A flat, sticky patch is easy to bury and hard to bury selectively, and the surface considered here makes that problem worse by mixing its chemistry. The target is a NIPSNAP domain-containing protein from bacteria, and the site is built mostly from helices. Greasy side chains (I28, I31, V32, W121, F130, I134, V135) sit among positive ones (K25, R117, R122) and negative ones (D118, E128, E138). A binder must cover the grease without stranding a charge or placing like beside like. Every structure and every outcome below was computed, not measured, so experiments might tell a different story.

Target sequence: MRLHEVHAVGDEGCRTSLSGDMTMKWKILAIVGFTFGVLGTGWGLSAQQVESKVFELRIYKATAGKRAELSDRFRDHTAAMFEQAGMENVAYWTAATGPDVDDTFVYMLGYPSLEARDEMWRTLGQNEEFQRIIVAAEQDPSRKLAAEINARMLVPTSYSALK

The binder is a small helical protein of 84 residues. The predicted complex of the starting design was too uncertain for any contact to be read from it, so the first comparisons have no "before" picture.

Starting binder, the first reference: MLEELKEKAKNAPPEEILEIILEDIEDAEDVLEFLEFLFKAFGKEPDEEAVKVIVNLYLMYKTGFGNPDLIKKEMEEALKEAFE

Backbone model:
């Protein structure tokens, strides 16, 4: 896999130096990349006033016939990666009724704040294992398990048991 | 199809290049090839750091992970840094 990129495109191009090295360097830099300073070198206090946790409901329509596999991937890989990134695994569900009932997989994550959510997703996006197991699969039509993803950010009410 | 996108991008501003990458290119290897072309077209030396940042942002956008508005903003800034 690492060297499947062919060098048949242009003998004198710089492609050979980039294609092979890019795959290796991509993995290395993704592990070390914490380029927080591009946008956040200063103070971003606009949303710091939110003290309660925030939650994210993620609604997946699995690739037809693949909901069990999607659930297995979360069980075996993705949920642990969320926890390692600092996210709270609140709950995981499949649909009981409604449209697309056989294809619908739903889960909820918790975060200390909206700002923390953005940081945790950035960190997770740079995680080599997440890239290899989850992201790469979703880019390959034969391996893709999530046909649609919808997400809603939520703030708990004062009477919610979960806050 | 990639060749048509390359021709479109040769004289495009960063925000139009952003839209091509996120909406018209379906695969990360094509994004890599597209960026290699842009460096040549803009007379710039290939920038490995910029390529890795842009490809990572592309992948996060396509998989629906993270904040899509922040991803677009960060990618536009990365494109400006690399090609301006």
């Amino acid at each position: 896999m690492r060297l499947h990129e062919v060098h048949a495109v242009g003998d004198e191009g710089c492609r050979t130096s980039l294609s092979g090295d890019m795959t290796m360097k991509w993995k290395i830099l993704a592990i070390v990349g914490f380029t927080f300073g591009v946008l956040g070198t200063g103070w971003g206090l606009s949303a710091q006033q939110v003290e309660s946790k925030v939650f994210e409901l993620r609604i997946y329509k699995a690739t037809a016939g693949k909901r069990a596999e999607l659930s297995d991937r979360f069980r075996d890989h993705t949920a642990a990666m969320f926890e390692q990134a600092g996210m709270e695994n609140v709950a995981y569900w499949t649909a009981a009724t409604g449209p697309d009932v056989d294809d619908t997989f739903v889960y909820m994550l918790g975060y200390p704040s909206l700002e923390a959510r953005d940081e945790m997703w950035r960190t997770l996006g740079q995680n080599e294992e997440f890239q290899r197991i989850i992201v790469a699969a979703e880019q390959d039509p034969s391996r893709k398990l999530a046909a649609e993803i919808n997400a809603r950010m939520l703030v708990p009410t004062s009477y919610s048991a979960l806050k | 199809m990639l060749e048509e996108l390359k021709e479109k991008a040769k004289n495009a501003p960063p925000e139009e290049i952003l839209e091509i990458i996120l909406e018209d290119i379906e695969d990360a290897e094509d994004v890599l090839e597209f960026l290699e072309f842009l460096f040549k077209a803009f007379g710039k030396e290939p920038d490995e750091e910029a390529v890795k940042v842009i490809v990572n942002l592309y992948l996060m956008y396509k998989t629906g992970f993270g904040n899509p508005d922040l991803i677009k903003k960060e990618m536009e800034e990365a494109l400006k840094e690399a090609f301006e």

The first variant carried E48->Q, on helix 4 of the binder. This substitution removes a negative charge and keeps nearly the same size. In the prediction it was level with the reference, which therefore stayed in place. Q48 made no lasting contact with the target, which may be why the lost charge mattered so little.

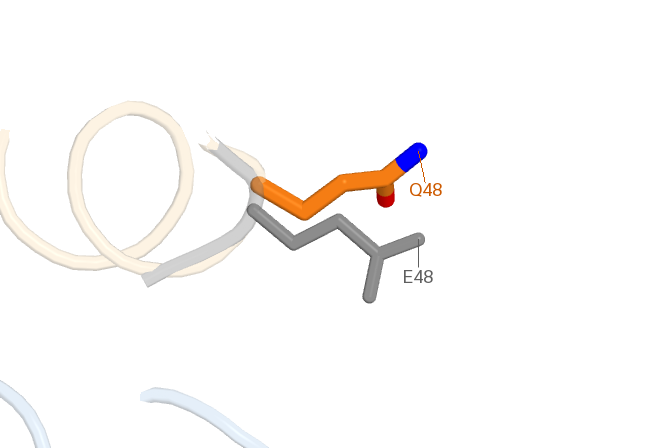
Close-up of E48->Q, with the old side chain in gray and the new one in orange; no target residue is close enough to be drawn. The close-ups each come from a single predicted structure, whose polar contacts are dashed; the discussion ignores those that don't recur across predictions.

Next came E26->L, in a loop of the binder, exchanging an acid for a greasy side chain. The variant was predicted to bind about as well as the reference, which was kept. Its placement was again too uncertain to read, so contacts cannot explain the tie.

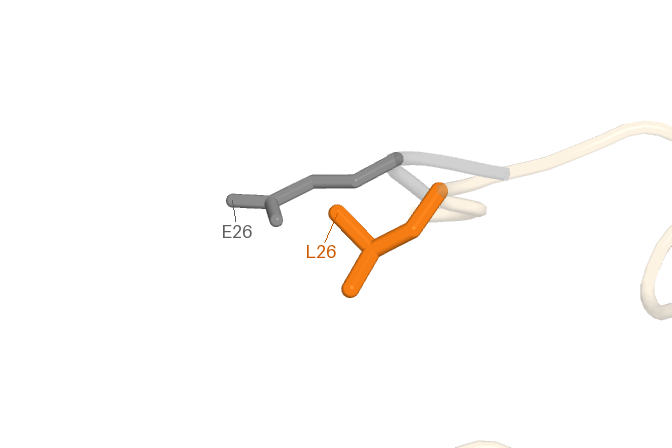
Close-up of E26->L; no target residue is close enough to be drawn.

V55->I, on helix 4, adds a single carbon to an already nonpolar side chain. No real difference was predicted, and the reference stood. The change is chemically small, and the pose was too unsure to say more.

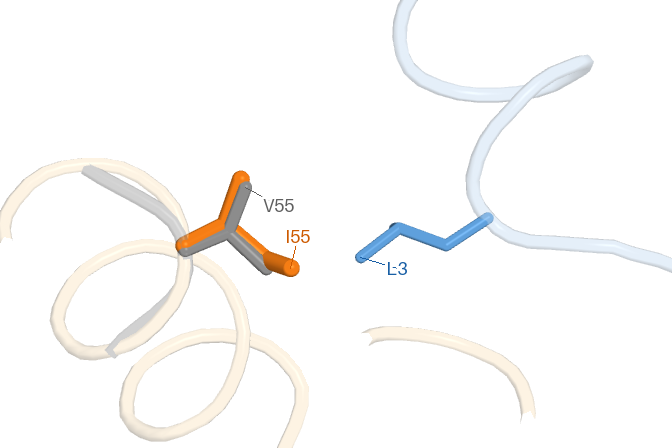
Close-up of V55->I, with L3 of the target drawn.

The following variant combined E49->S + L59->M + F65->A + E74->P. Positions 49 and 59 lie on helix 4, 65 in the loop after it, and 74 on helix 5. It was expected to be a weaker binder, and the reference was retained. With four changes and no dependable pose, the loss cannot be assigned to any one of them, though proline is generally a poor fit within a helix.

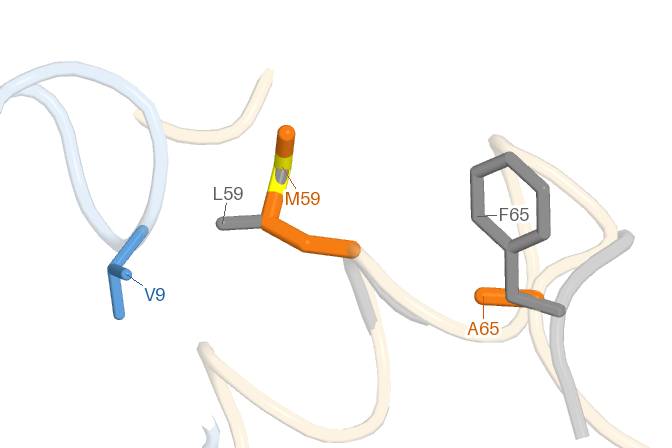
Close-up of F65->A and L59->M, with V9 of the target drawn.

K52->L + F65->Y removed a positive charge from helix 4 and added a hydroxyl to the loop's aromatic ring. The pair came out behind in the prediction, so neither substitution was kept. No contact could be read with confidence, and the two effects cannot be separated.

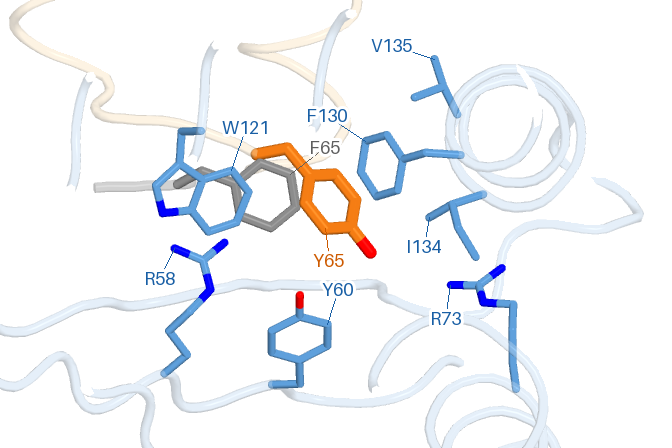
Close-up of F65->Y, with R58, Y60, R73, W121, F130, I134 and V135 of the target drawn.

L59->M was then tested alone on helix 4. It came out ahead in the prediction and became the new reference. M59 now lay against the target's V135, A136 and Q139, and a long, flexible, nonpolar side chain plausibly suits that mixed surface. Since the same substitution had been part of the losing set of four, the other three changes together probably carried a cost.

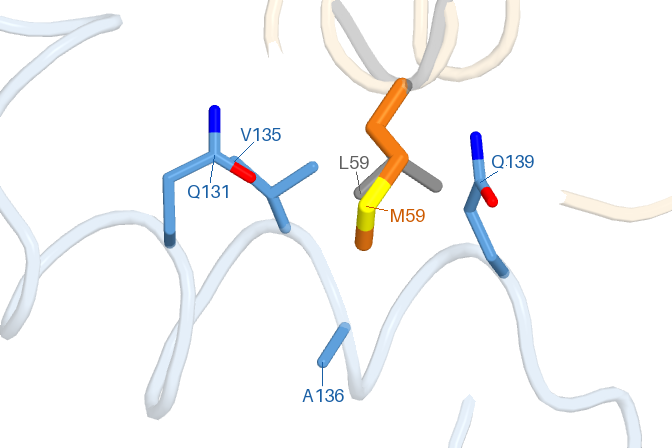
Close-up of L59->M, with Q131, V135, A136 and Q139 of the target drawn.

A28->N placed a polar side chain on helix 3, where A28 had made no lasting contact with the target. The variant was expected to be a weaker binder, and A28 stayed. Its pose could not be trusted, so the contacts do not explain the result.

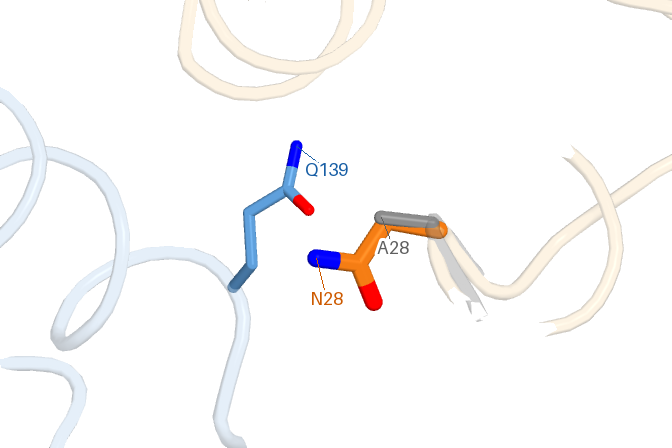
Close-up of A28->N, with Q139 of the target drawn.

M59->I + L70->M changed two nonpolar residues for two others. In the reference, M59 touched V135, A136 and Q139, while L70, on helix 5, rested against the target's D118. The variant fell far behind in the prediction, and both original residues were kept. A readable pose was lost as well. The shape of these side chains may matter as much as their greasiness, but the pair does not show which change did the harm.

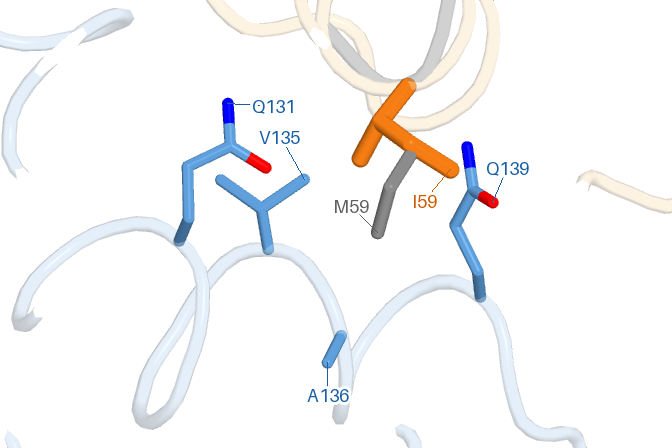
Close-up of M59->I, with Q131, V135, A136 and Q139 of the target drawn.

F65->I traded an aromatic ring for a smaller, branched side chain. F65 had sat against the target's W121, F130, I134 and V135. The variant was expected to be a much stronger binder, and it became the reference. I65 kept W121, F130 and V135, reached E138, and gained a hydrogen bond from its own backbone to R58. The pose shifted, V53 of the binder now met Q126 through both packing and a backbone hydrogen bond, and M59 let go of A136. Perhaps the smaller side chain let the loop settle better while staying nonpolar.

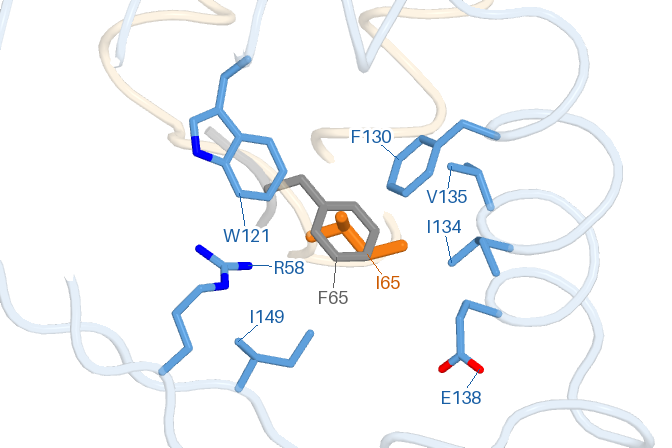
Close-up of F65->I, with R58, W121, F130, I134, V135, E138 and I149 of the target drawn.

L70->H put a polar ring where L70 had rested against D118. It came out behind in the prediction, so L70 remained. H70 still touched D118 and added a hydrogen bond to it, and the binder's N67 moved against R117 as the pose shifted. The new polar contacts apparently did not repay the loss of a greasy side chain.

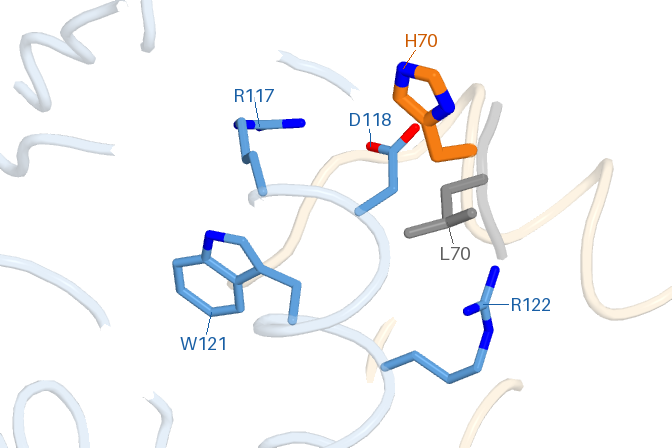
Close-up of L70->H, with R117, D118, W121 and R122 of the target drawn.

E74->D, on helix 5, shortened an acid that already packed against the target's R122 and formed a salt bridge with it. The shorter version was expected to be a stronger binder, and D74 was carried forward. Its listed contacts were the same as before. The pose shifted somewhat, but the contacts alone do not account for the gain.

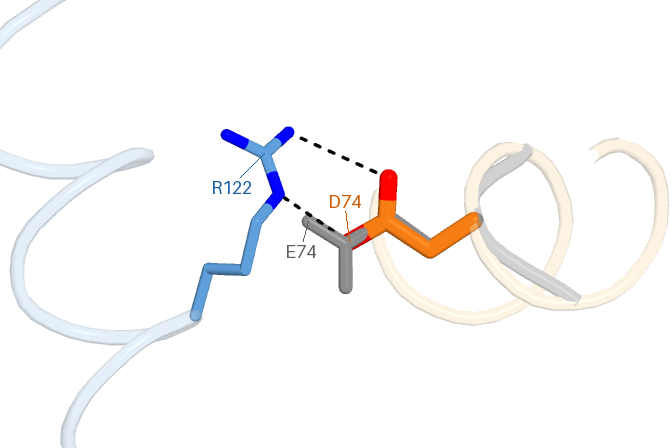
Close-up of E74->D, with R122 of the target drawn.

T63->S removed one methyl group near the end of helix 4, where T63 had lain against E138 and Q139. The variant was expected to bind more weakly, and T63 stayed. S63 made a hydrogen bond to Q139 but lost the packing. Elsewhere, V53 lost both its contacts with Q126, and N56 exchanged its hydrogen bond to Q126 for one to the backbone of G125. M59 gained a backbone hydrogen bond to Q139, and M60 gained contact with V135. The missing methyl is a likely contributor, though the whole pose had moved.

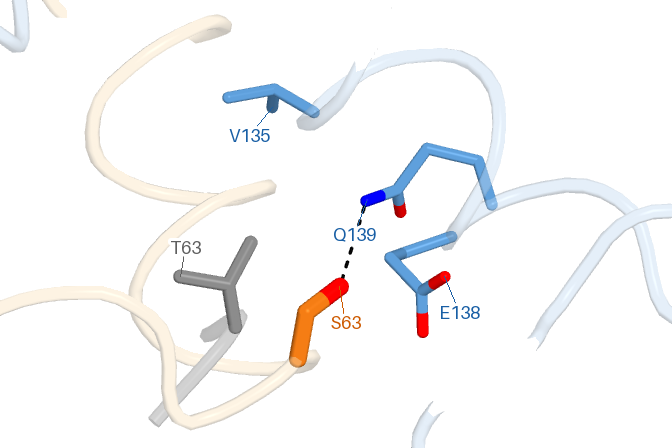
Close-up of T63->S, with V135, E138 and Q139 of the target drawn.

I71->Q + E81->L changed two helix 5 residues, neither of which had touched the target steadily. The pair came out ahead in the prediction and became the reference. Q71 still made no lasting contact, while L81 settled against the target's K27 and I28. N67 gained a hydrogen bond to R117 and contact with W121, and I65 exchanged W121 for I134. A nonpolar residue beside I28 makes chemical sense, but the two substitutions were never tested apart.

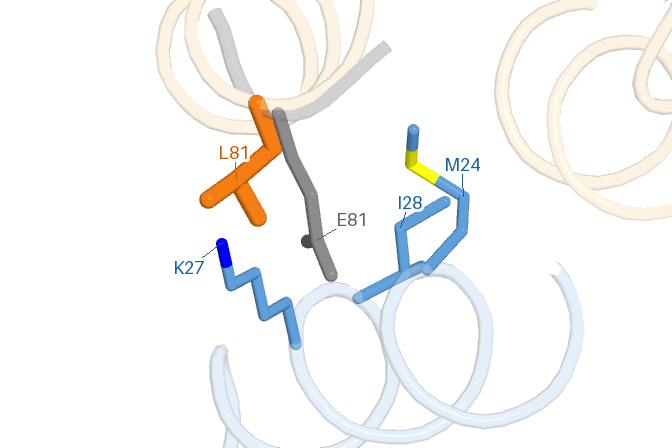
Close-up of E81->L, with M24, K27 and I28 of the target drawn.

L18->K + V53->I + N67->P + A82->V spread changes over helix 2, helix 4, the loop and helix 5. Before them, L18 had no steady contact, V53 met I28 and Q126, N67 bonded to R117 and touched W121, and A82 only grazed M24. The set was expected to be a stronger binder, and all four were carried forward. I53 kept every contact of V53, including the backbone hydrogen bond to Q126. P67 gave up the hydrogen bond but lay against both R117 and W121. K18 and V82 made no lasting contact. I65 regained W121, and M59 lost V135. The extra nonpolar surface of I53 may have helped, but credit belongs to the set.

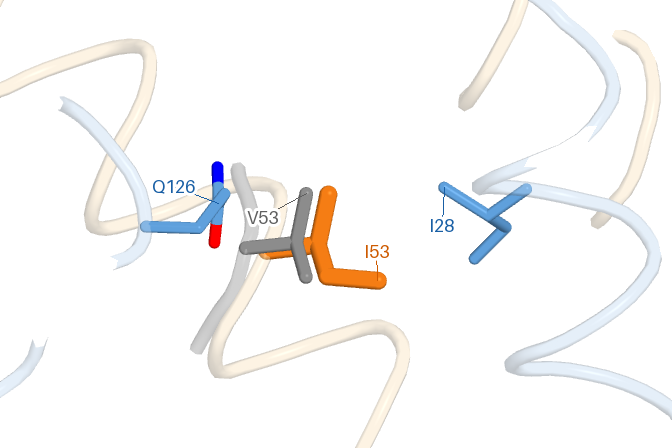
Close-up of V53->I, with I28 and Q126 of the target drawn.

E26->I + L35->D + D74->E + E77->D followed. In the reference, E26 grazed Q139, L35 had no steady contact, D74 packed against R122 and paired with its charge, and E77 grazed I31. This variant came out far behind in the prediction, and none of its changes was kept. I26 and D35 made no lasting contact. E74 touched D118 and R122 and hydrogen-bonded to the backbone of R122, but its salt bridge was gone. Both E74 and D77 now sat near D118, so negative charge faced negative charge. I65 lost W121, and L70 exchanged R122 for R117. D69 gained a salt bridge with R117 and L57 gained contact with R122, yet these did not make up the difference. Repulsion around D118 is a reasonable suspect, though not an isolated one.

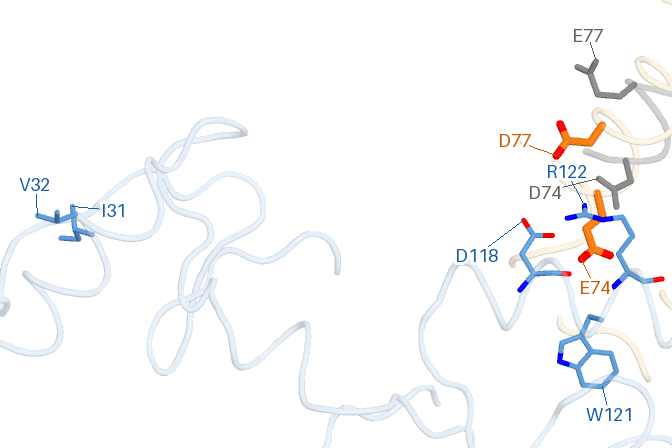
Close-up of D74->E and E77->D, with I31, V32, D118, W121 and R122 of the target drawn.

The best design of the series was therefore the reference that this variant failed to displace. It combines L18->K, V53->I, L59->M, F65->I, N67->P, I71->Q, E74->D, E81->L and A82->V, and was predicted to be a far stronger binder than the starting design, with a confident interface.

Final binder: MLEELKEKAKNAPPEEIKEIILEDIEDAEDVLEFLEFLFKAFGKEPDEEAVKIIVNLYMMYKTGIGPPDLQKKDMEEALKLVFE

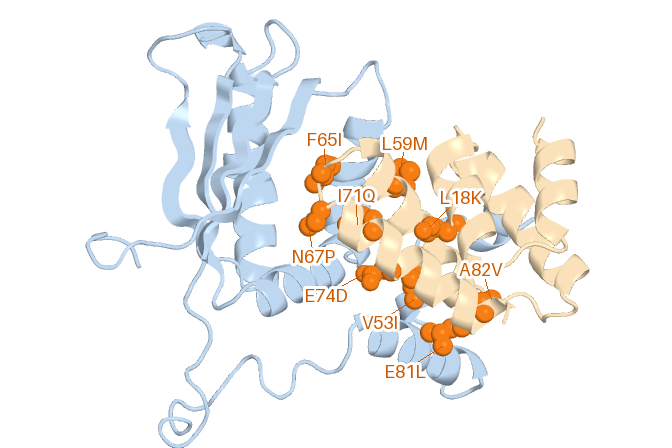
The whole final complex, with the target in pale blue, the binder in pale orange, and the side chains that differ from the start as orange spheres.

What, then, do the predictions favor against this target? The interface rests on the binder's helix 4, the loop after it, and helix 5. Position 65 wants a compact, branched, nonpolar side chain: isoleucine beat phenylalanine directly, while alanine and tyrosine appeared only in losing combinations. Position 59 favors methionine over leucine, and isoleucine there lost only alongside another change. Position 63 prefers threonine to serine, and position 70 prefers leucine to histidine. Nonpolar residues also serve at 53, 60, 67 and 81, against I28, W121 and their neighbors, although the gains at 53, 67 and 81 came in groups.

Polar side chains earn their place where they have a partner. D74 pairs with R122, and aspartate beat glutamate there when tested alone. K52 pairs with E128, and N56 bonds to Q126. What to avoid, with less certainty, is extra negative charge near D118. K73, which sits close to the equally positive R122, is a remaining weak point that no variant tested. Finally, the ties at 48, 26 and 55 came before any dependable pose existed, so they say little about what those positions need.